# Designing a minibinder against a Bacillaceae DDE-type integrase/transposase/recombinase

A tyrosine stands on a strand of this target, where both helices of a 64-residue minibinder reach it. Its ring offers a surface to pack against, and its hydroxyl a partner for hydrogen bonds. The target is a DDE-type integrase/transposase/recombinase from Bacillaceae. Every structure and every effect on binding described here is a computational judgement, with nothing measured.

Target sequence: MRKLGLKCQSRLKRKQPVKVKKATSAGYIYENLLKRDFSTTRLNEKWVADVTEIAVDDEKLFVSAIMDVHNNGIVGYQISQTHDVQLVEDSLLYALEIRKIDDSLILHTDQGMPYRSTRWKTLMDTFSITPSMSRKANALDNYFSILT

Starting binder: DPSSEAEEEREREAAERFNESFEEALEKVAKLLAAGGGDPEVRAEIQEILEELDEEYRRFQRAL

Computed backbone of the complex, before any changes:
Amino acid sequence: MRKLGLKCQSRLKRKQPVKVKKATSAGYIYENLLKRDFSTTRLNEKWVADVTEIAVDDEKLFVSAIMDVHNNGIVGYQISQTHDVQLVEDSLLYALEIRKIDDSLILHTDQGMPYRSTRWKTLMDTFSITPSMSRKANALDNYFSILT
Amino acid sequence: DPSSEAEEEREREAAERFNESFEEALEKVAKLLAAGGGDPEVRAEIQEILEELDEEYRRFQRAL
């Protein structure tokens, strides 16, 4: 799986149109651009991402998955025993290995720690993806439940 | 356009099939970890499940 993190930087010479409300001590927090509007007209218009934990006795699995809202299809995933920024990065890089993004893409998440990282912002900038986040403690803004 | 609607339906059905396979694979992995994640044979079986899932994922994505 680690080999799926190909060197995409040589292919990507795009501008970085990321909208950031403000960098804070809690990391980067993005405006909610969906506002419970999950309607789409095409694939690769709106993606949602989340991390789910599966508890197994004394061990844990963390599953990062990215879903295309247009068809509810998983476009990228990663599974790890460690819940960190690498997990969400690898799931996104896997999706981008397969999907070519030719038009605007909104990637919606909660405000989980990995999505607030500088590394996540760098990926948004590098691939010209527009990040969007639900508000704190507002579960109604979340679309995604990978394992329900 | 009936051909466009039929294609969209096939895409949704393919996504649903993969999502089901994804959930099933995660359940199998979790059960194997519970049975003995330190056992090399159990780890090999987990790896095989994940490799098969990865092949199915790539097939699904290419069909879109």

That tyrosine is the target's Tyr77. Binder helix 1 runs from the target's Asn71 loop across a hydrophobic patch that includes Ile74, Val63 and Ile54, while helix 2 faces the target's Tyr94 and Ile98. Mutations always refer to the binder, and each variant is compared with its parent, the best design up to that point.

## The aromatic patch around Tyr77

We begin with F22L+Y57E. Binder Phe22 packs against the target's Val63, Ile74, Tyr77 and Ile146. Binder Tyr57 lies against the target's Val75, Tyr77, Tyr94 and Ile98, and hydrogen-bonds to the Val75 backbone.

The prediction is a decline in affinity from the parent. Both new side chains pack only on Tyr77, although Glu57 also finds a salt bridge with target Arg2. That charge pair probably cannot repay the nonpolar coverage lost with the rings.

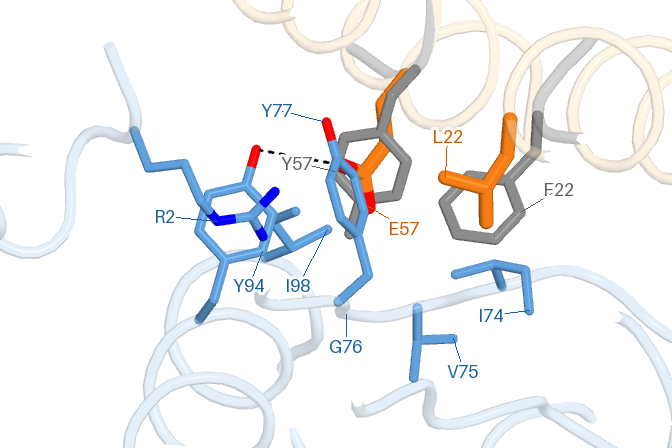
Y57E and F22L near target Arg2, Tyr77, Tyr94 and Ile98, with old side chains gray, new ones orange and target residues blue. Only one of the repeated predictions is pictured each time, with dashes for its possible hydrogen bonds; some don't hold up in repeat predictions, and the text doesn't count them.

F22L+R58F pairs the same change at Phe22 with replacement of binder Arg58, which rests on target Tyr94 and forms a salt bridge with target Glu97.

Predicted binding moves downward. Phe58 packs on the target's Tyr94 and Ile98 but cannot make the salt bridge, and Leu22 only grazes the target's Ile74 and Tyr77. Either loss could be responsible.

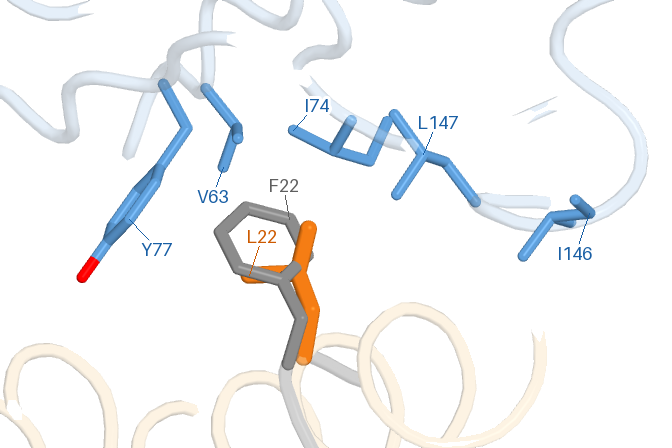
F22L beside target Val63, Ile74, Tyr77, Ile146 and Leu147.

## The edges of the interface

E23R reverses the charge of binder Glu23, which only brushes Ile146 and Leu147 near the end of the target chain.

This variant is predicted to bind more tightly than its parent. Arg23 itself makes only slight contact with Ile146, but binder Asn19 now packs on Ile146 and binder Phe22 on Leu147. The gain may come from better seating of these neighbours, since no new salt bridge explains it. E23R is carried forward.

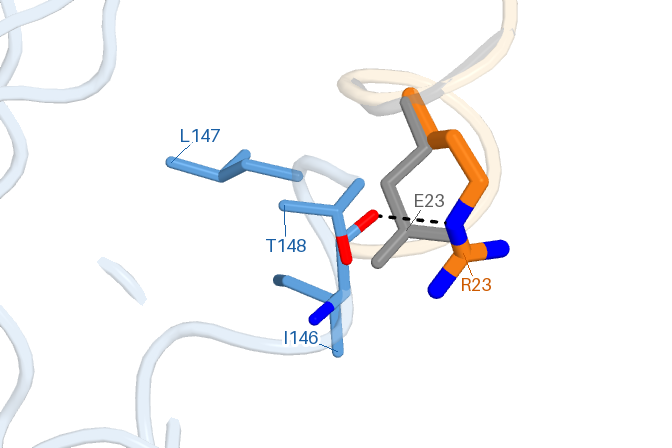
E23R beside target Ile146, Leu147 and Thr148.

E51D shortens binder Glu51, a helix 2 residue with no lasting target contact.

The computed consequence is preserved binding. Asp51 has no steady partner either, and keeping the same charge outside the contact surface presumably changes little. The parent stays as it is.

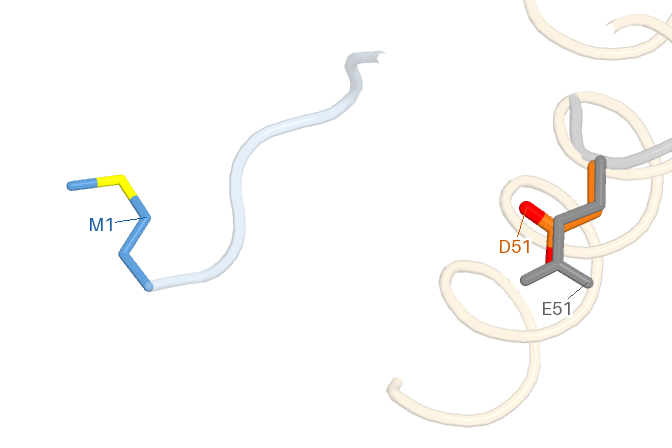
E51D with target Met1.

R12Q+R23E replaces binder Arg12, which packs on target Asn71, and returns Arg23, at the fringe of target Ile146, to glutamate.

The predicted strength of binding shrinks. Gln12 merely skims the target loop from His70 to Asn72, and binder Asn19 loses its packing on Ile146. Undoing E23R could account for the decline, so the cost of Gln12 alone is unknown.

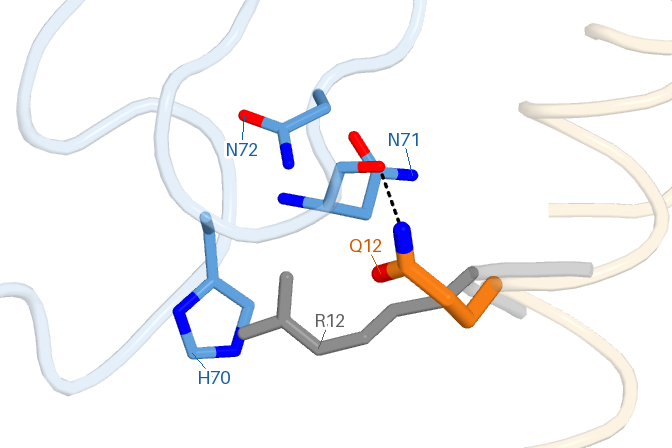
R12Q beside target His70, Asn71 and Asn72.

## The polar contacts of helix 2 and the hydrophobic patch beside them

Q47L+D54K changes binder Gln47, which has no steady target contact, and Asp54, which in this parent hydrogen-bonds to the target's Tyr77 and Tyr94.

Modelled affinity falls far below the parent's. Leu47 still has no partner, Lys54 hardly reaches the tyrosines, and the binder shifts, losing contacts that include its Arg58 salt bridge to target Glu97. A short carboxylate can accept hydrogen bonds from tyrosine hydroxyls, whereas a lysine ammonium group cannot. D54K is therefore the likelier cause.

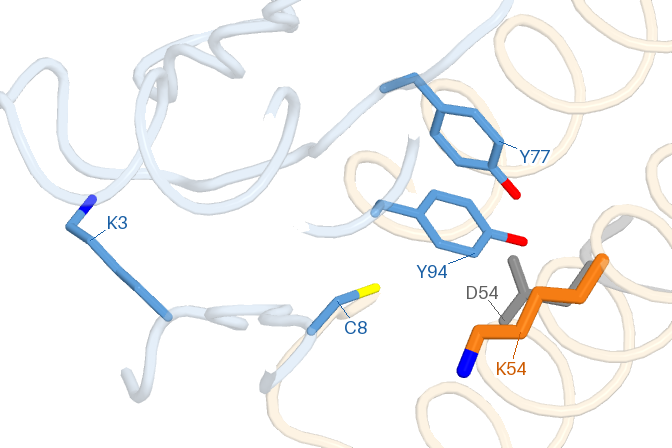
D54K among target Lys3, Cys8, Tyr77 and Tyr94.

L26E+D54L alters the same hydrogen-bonding aspartate together with binder Leu26, which packs on the target's Ile54, Val63 and Ile79.

Predicted binding turns sharply downward. No reliable bound arrangement emerges, so there are no new contacts to interpret. Chemically, the variant puts a charge against a nonpolar patch and removes a hydrogen-bond acceptor, and either could be costly.

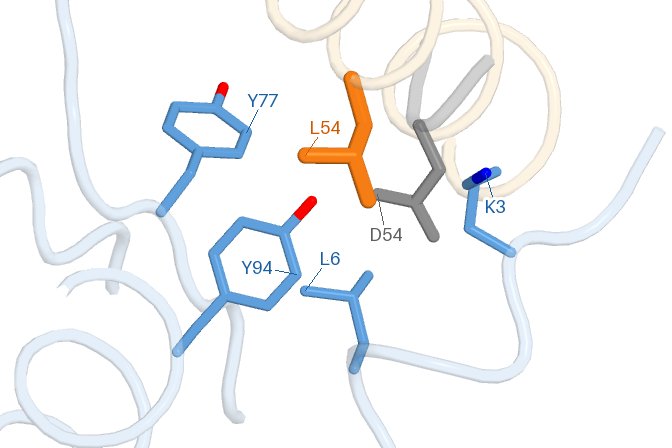
D54L with target Lys3, Leu6, Tyr77 and Tyr94.

E8D+Q61K acts on both ends of the binder. Glu8 hydrogen-bonds to target His70, while Gln61 packs on target Ile98 and hydrogen-bonds to the target's Arg99 and Ile74 backbone.

This variant is expected to bind less tightly than its parent. Asp8 scarcely reaches His70, and Lys61 keeps only the Ile98 packing. Glutamine's amide can both donate and accept hydrogen bonds, which probably suits this spot better than a positive charge near Arg99.

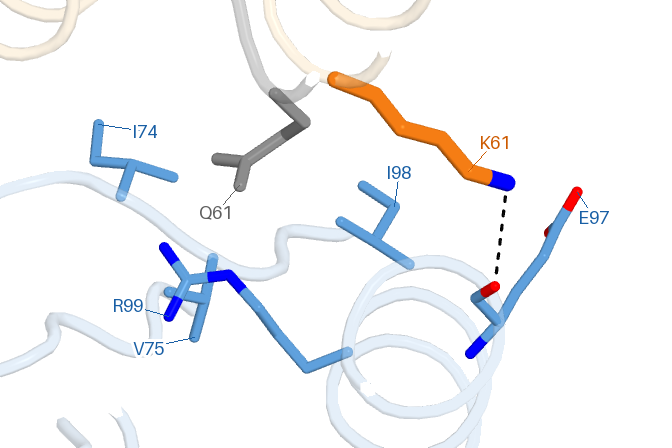
Q61K beside target Ile74, Val75, Glu97, Ile98 and Arg99.

L26Y+Y57V enlarges binder Leu26, on the target's Ile54, Val63 and Ile79, and shrinks binder Tyr57, which spans the target's Ile74, Val75, Tyr77, Tyr94 and Ile98.

The computed consequence is greatly weakened binding. Tyr26 gains a hydrogen bond to the backbone of target Leu147 but loses Ile79. Val57 packs only on Tyr77 and Tyr94, without the former bond to the Val75 backbone. Valine seems too short to cover this surface, though a poor fit of Tyr26 may contribute.

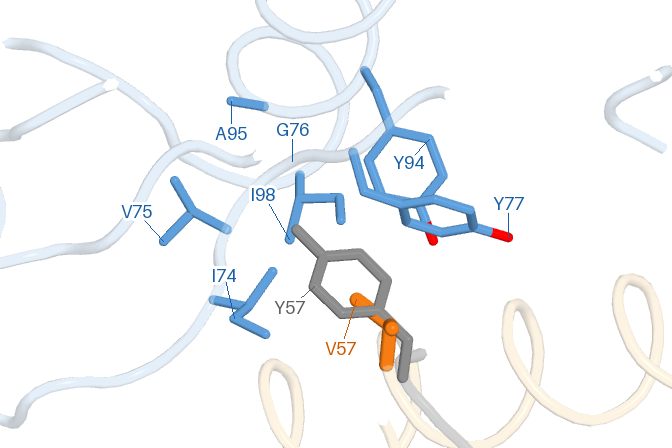
Y57V with target Ile74, Val75, Tyr77, Tyr94 and Ile98.

## Along helix 1

R23M puts an uncharged side chain in place of binder Arg23, which lightly touches target Ile146.

The predicted strength of binding drops. Met23 packs on target Leu147, but the binder loses the contacts that arrived with arginine: Asn19 on Ile146 and Phe22 on Leu147. As with glutamate, the effect on neighbours appears to matter more than what this residue touches itself.

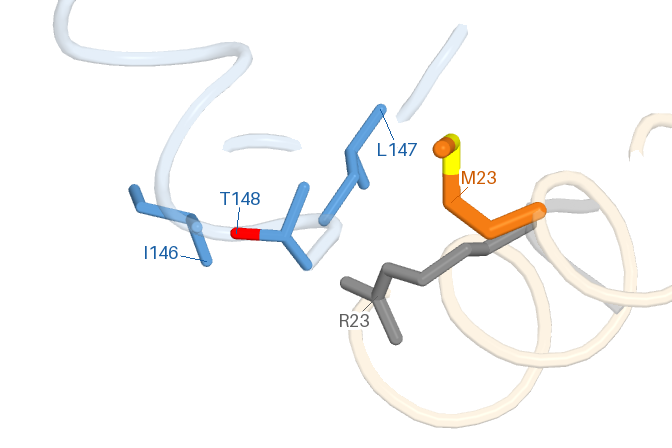
R23M beside target Ile146, Leu147 and Thr148.

A15G removes the methyl group with which binder Ala15 packs on target Asn71.

Computed affinity declines from the parent. Gly15 makes only glancing contact with the target's Asn71 and Gly73, while binder Glu11 gains contacts with the target's Leu43 and Asn71. These apparently do not compensate for the missing methyl, and glycine also tends to destabilize helices.

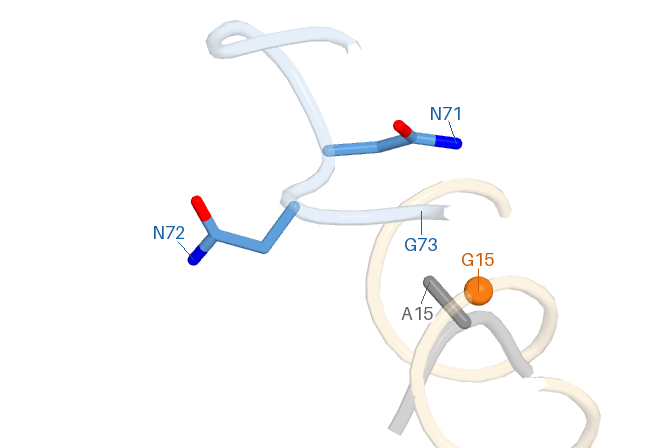
A15G beside target Asn71, Asn72 and Gly73.

L26F+L33R replaces binder Leu26, which lies on the target's Ile54, Val63 and Ile79, and binder Leu33, which lies on target Leu61.

Predicted binding heads steeply downward. Phe26 packs on the target's Val63, Tyr77 and Ile79, leaving Ile54. Arg33 keeps Leu61, reaches target Gln81 and forms a salt bridge with target Glu59. The contacts alone do not explain so large a fall, but the ring may fit poorly, or the charge may be awkward beside a nonpolar patch.

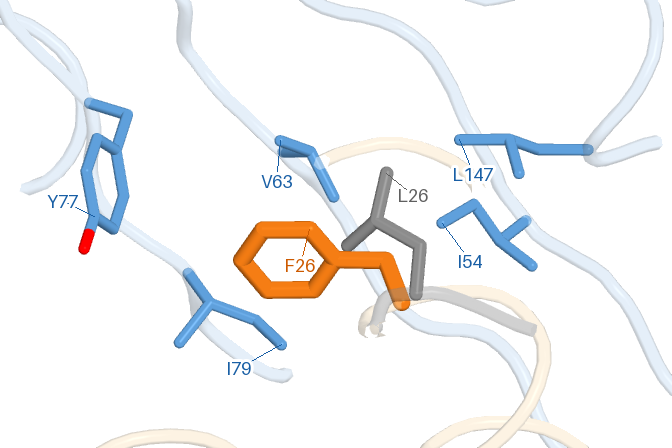
L26F among target Ile54, Val63, Tyr77, Ile79 and Leu147.

## The two helices across the target's strands

L53I+Y57W changes binder Leu53, which packs on target Tyr77, and Tyr57, with its broad packing and its hydrogen bond to the target's Val75 backbone.

This variant is modelled as binding less tightly than its parent. Trp57 covers the same target residues and bonds to the Ile74 backbone instead, while Ile53 is left barely in contact with Tyr77. Binder Ala15, Asn19 and Phe22 also lose some packing. The larger ring may unseat helix 1, or the branched isoleucine may be at fault.

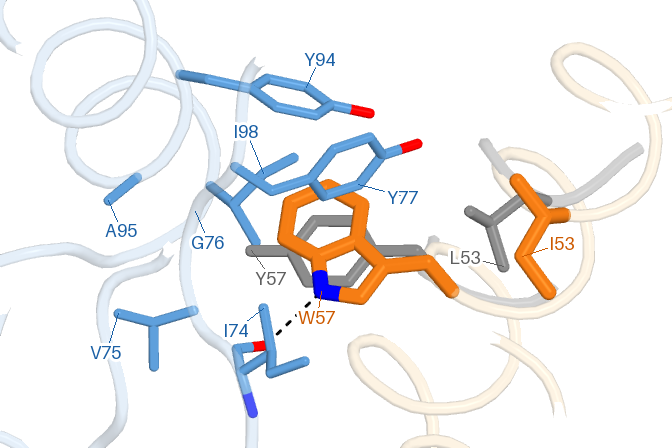
Y57W and L53I near target Ile74, Val75, Tyr77, Tyr94 and Ile98.

R12S+A30L shortens binder Arg12, on target Asn71, and enlarges binder Ala30, which just brushes the target's Ile54 and Val56.

The expected consequence is weakened binding. Leu30 packs on the target's Ile54, Val56 and Leu61, while Ser12 nearly loses touch with Asn71. The loss at the loop may outweigh the added packing, or leucine may crowd its site.

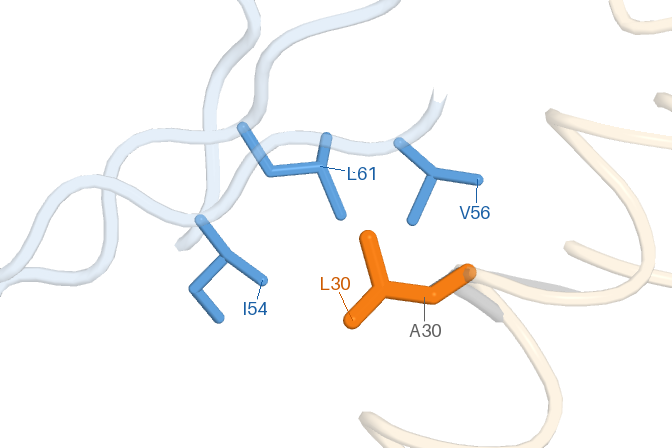
A30L beside target Ile54, Val56 and Leu61.

F22L now appears alone. In this parent, binder Phe22 packs on the target's Val63, Ile74, Tyr77 and Leu147.

The predicted strength of binding shrinks. Leu22 packs only on target Ile146, and binder Asn19 loses its packing on Ile74 and Ile146. With the mutation isolated, we can infer that hydrophobicity is not enough here and that the ring's breadth helps to bridge the patch.

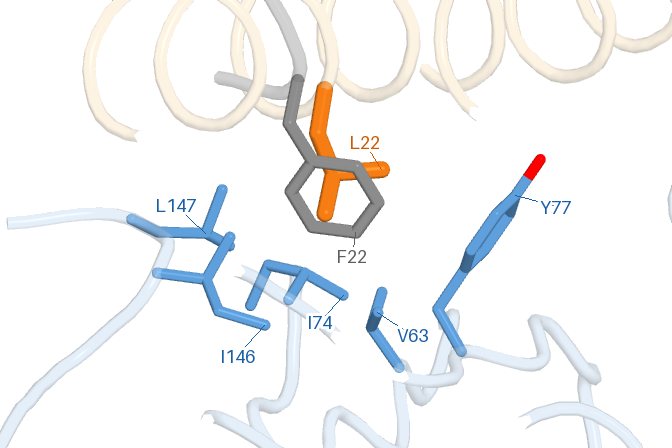
F22L alone, with target Val63, Ile74, Tyr77, Ile146 and Leu147.

L33V+Y57H reduces binder Leu33, on target Leu61, and binder Tyr57, on the surface between the target's Ile74 and Ile98.

The prediction is an improvement in affinity over the parent. Val33 packs on target Val56 as well as Leu61. His57 gives up Ile98 but keeps the target's Ile74, Val75, Tyr77 and Tyr94, with hydrogen bonds to the Ile74 backbone and to Tyr94. Binder Asp54 loses its own bond to Tyr94, while binder Phe18 gains packing on Tyr77 and Phe60 on target Gly73.

A compact ring with polar nitrogens plausibly suits this mixed surface, but the credit cannot be divided between the mutations. Both are carried forward.

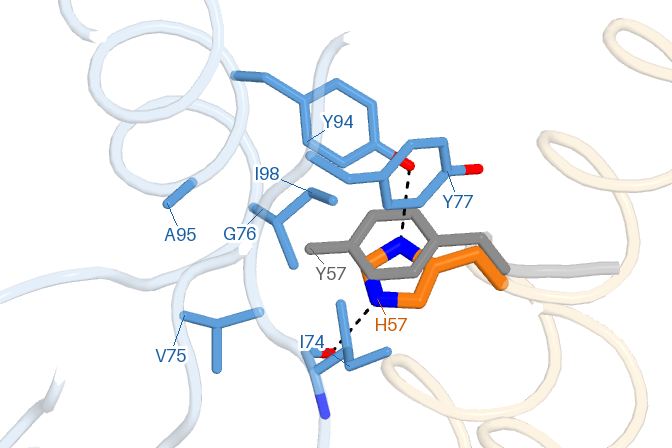
Y57H among target Ile74, Val75, Tyr77, Tyr94 and Ile98.

F22L+L50R changes binder Phe22, still on the target's Val63, Ile74, Tyr77 and Leu147, and binder Leu50, which grazes target Ile79.

Predicted binding goes far downward. Arg50 hydrogen-bonds to target Gln78, but Leu22 only skims the target's Ile74, Tyr77 and Ile146. Binder Ala15 and Val33 lose packing on Asn71 and Leu61, respectively. Loss of the ring probably contributes again, and arginine may add to the cost.

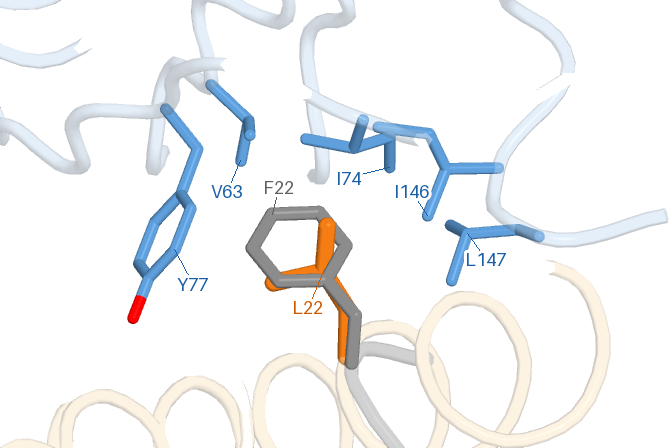
F22L from the F22L+L50R variant, with target Val63, Ile74, Tyr77, Ile146 and Leu147.

## The whole interface

The best design carries E23R+L33V+Y57H. Its interface is modelled with confidence, and it is predicted to bind far better than the starting binder.

Final binder: DPSSEAEEEREREAAERFNESFREALEKVAKLVAAGGGDPEVRAEIQEILEELDEEHRRFQRAL

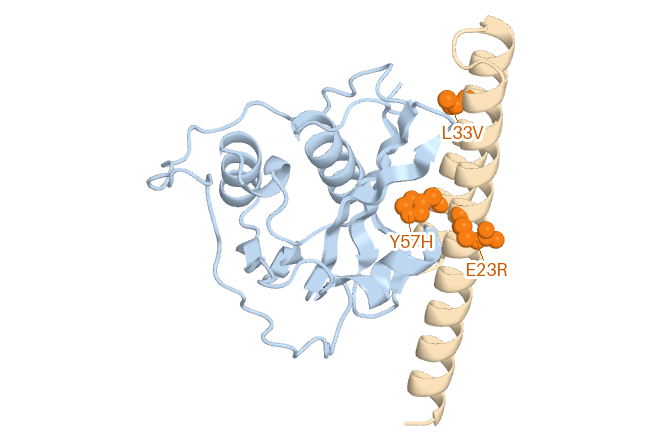
The final complex, with the target pale blue, the binder pale orange and side chains that differ from the start shown as orange spheres.

On binder helix 1, the predictions favor an aromatic Phe22 bridging the target's Val63, Ile74, Tyr77 and Leu147. They favor Arg23 over glutamate or methionine beside target Ile146, and Ala15 over glycine against target Asn71. The best design also keeps Arg12 at that loop, with Phe18 and Asn19 on target Ile74. Aliphatic Leu26 and Val33 cover the target's Ile54, Val56, Leu61, Val63 and Ile79.

On binder helix 2, the predictions favor packing combined with hydrogen bonds: Leu53 and Asp54 at target Tyr77, histidine's small polar ring at position 57 between the target's Ile74 backbone and Tyr94, and Gln61 reaching target Arg99. These preferences, like those at binder positions 12, 26 and 33, rest on paired mutations and are less certain.

The predictions argue against leucine at binder position 22 and, more tentatively, against rings or charge at 26, loss of the carboxylate at 54, and glutamate, valine or tryptophan at 57. Throughout, they favor keeping the packing around target Tyr77 over trading it for a new polar contact at the rim.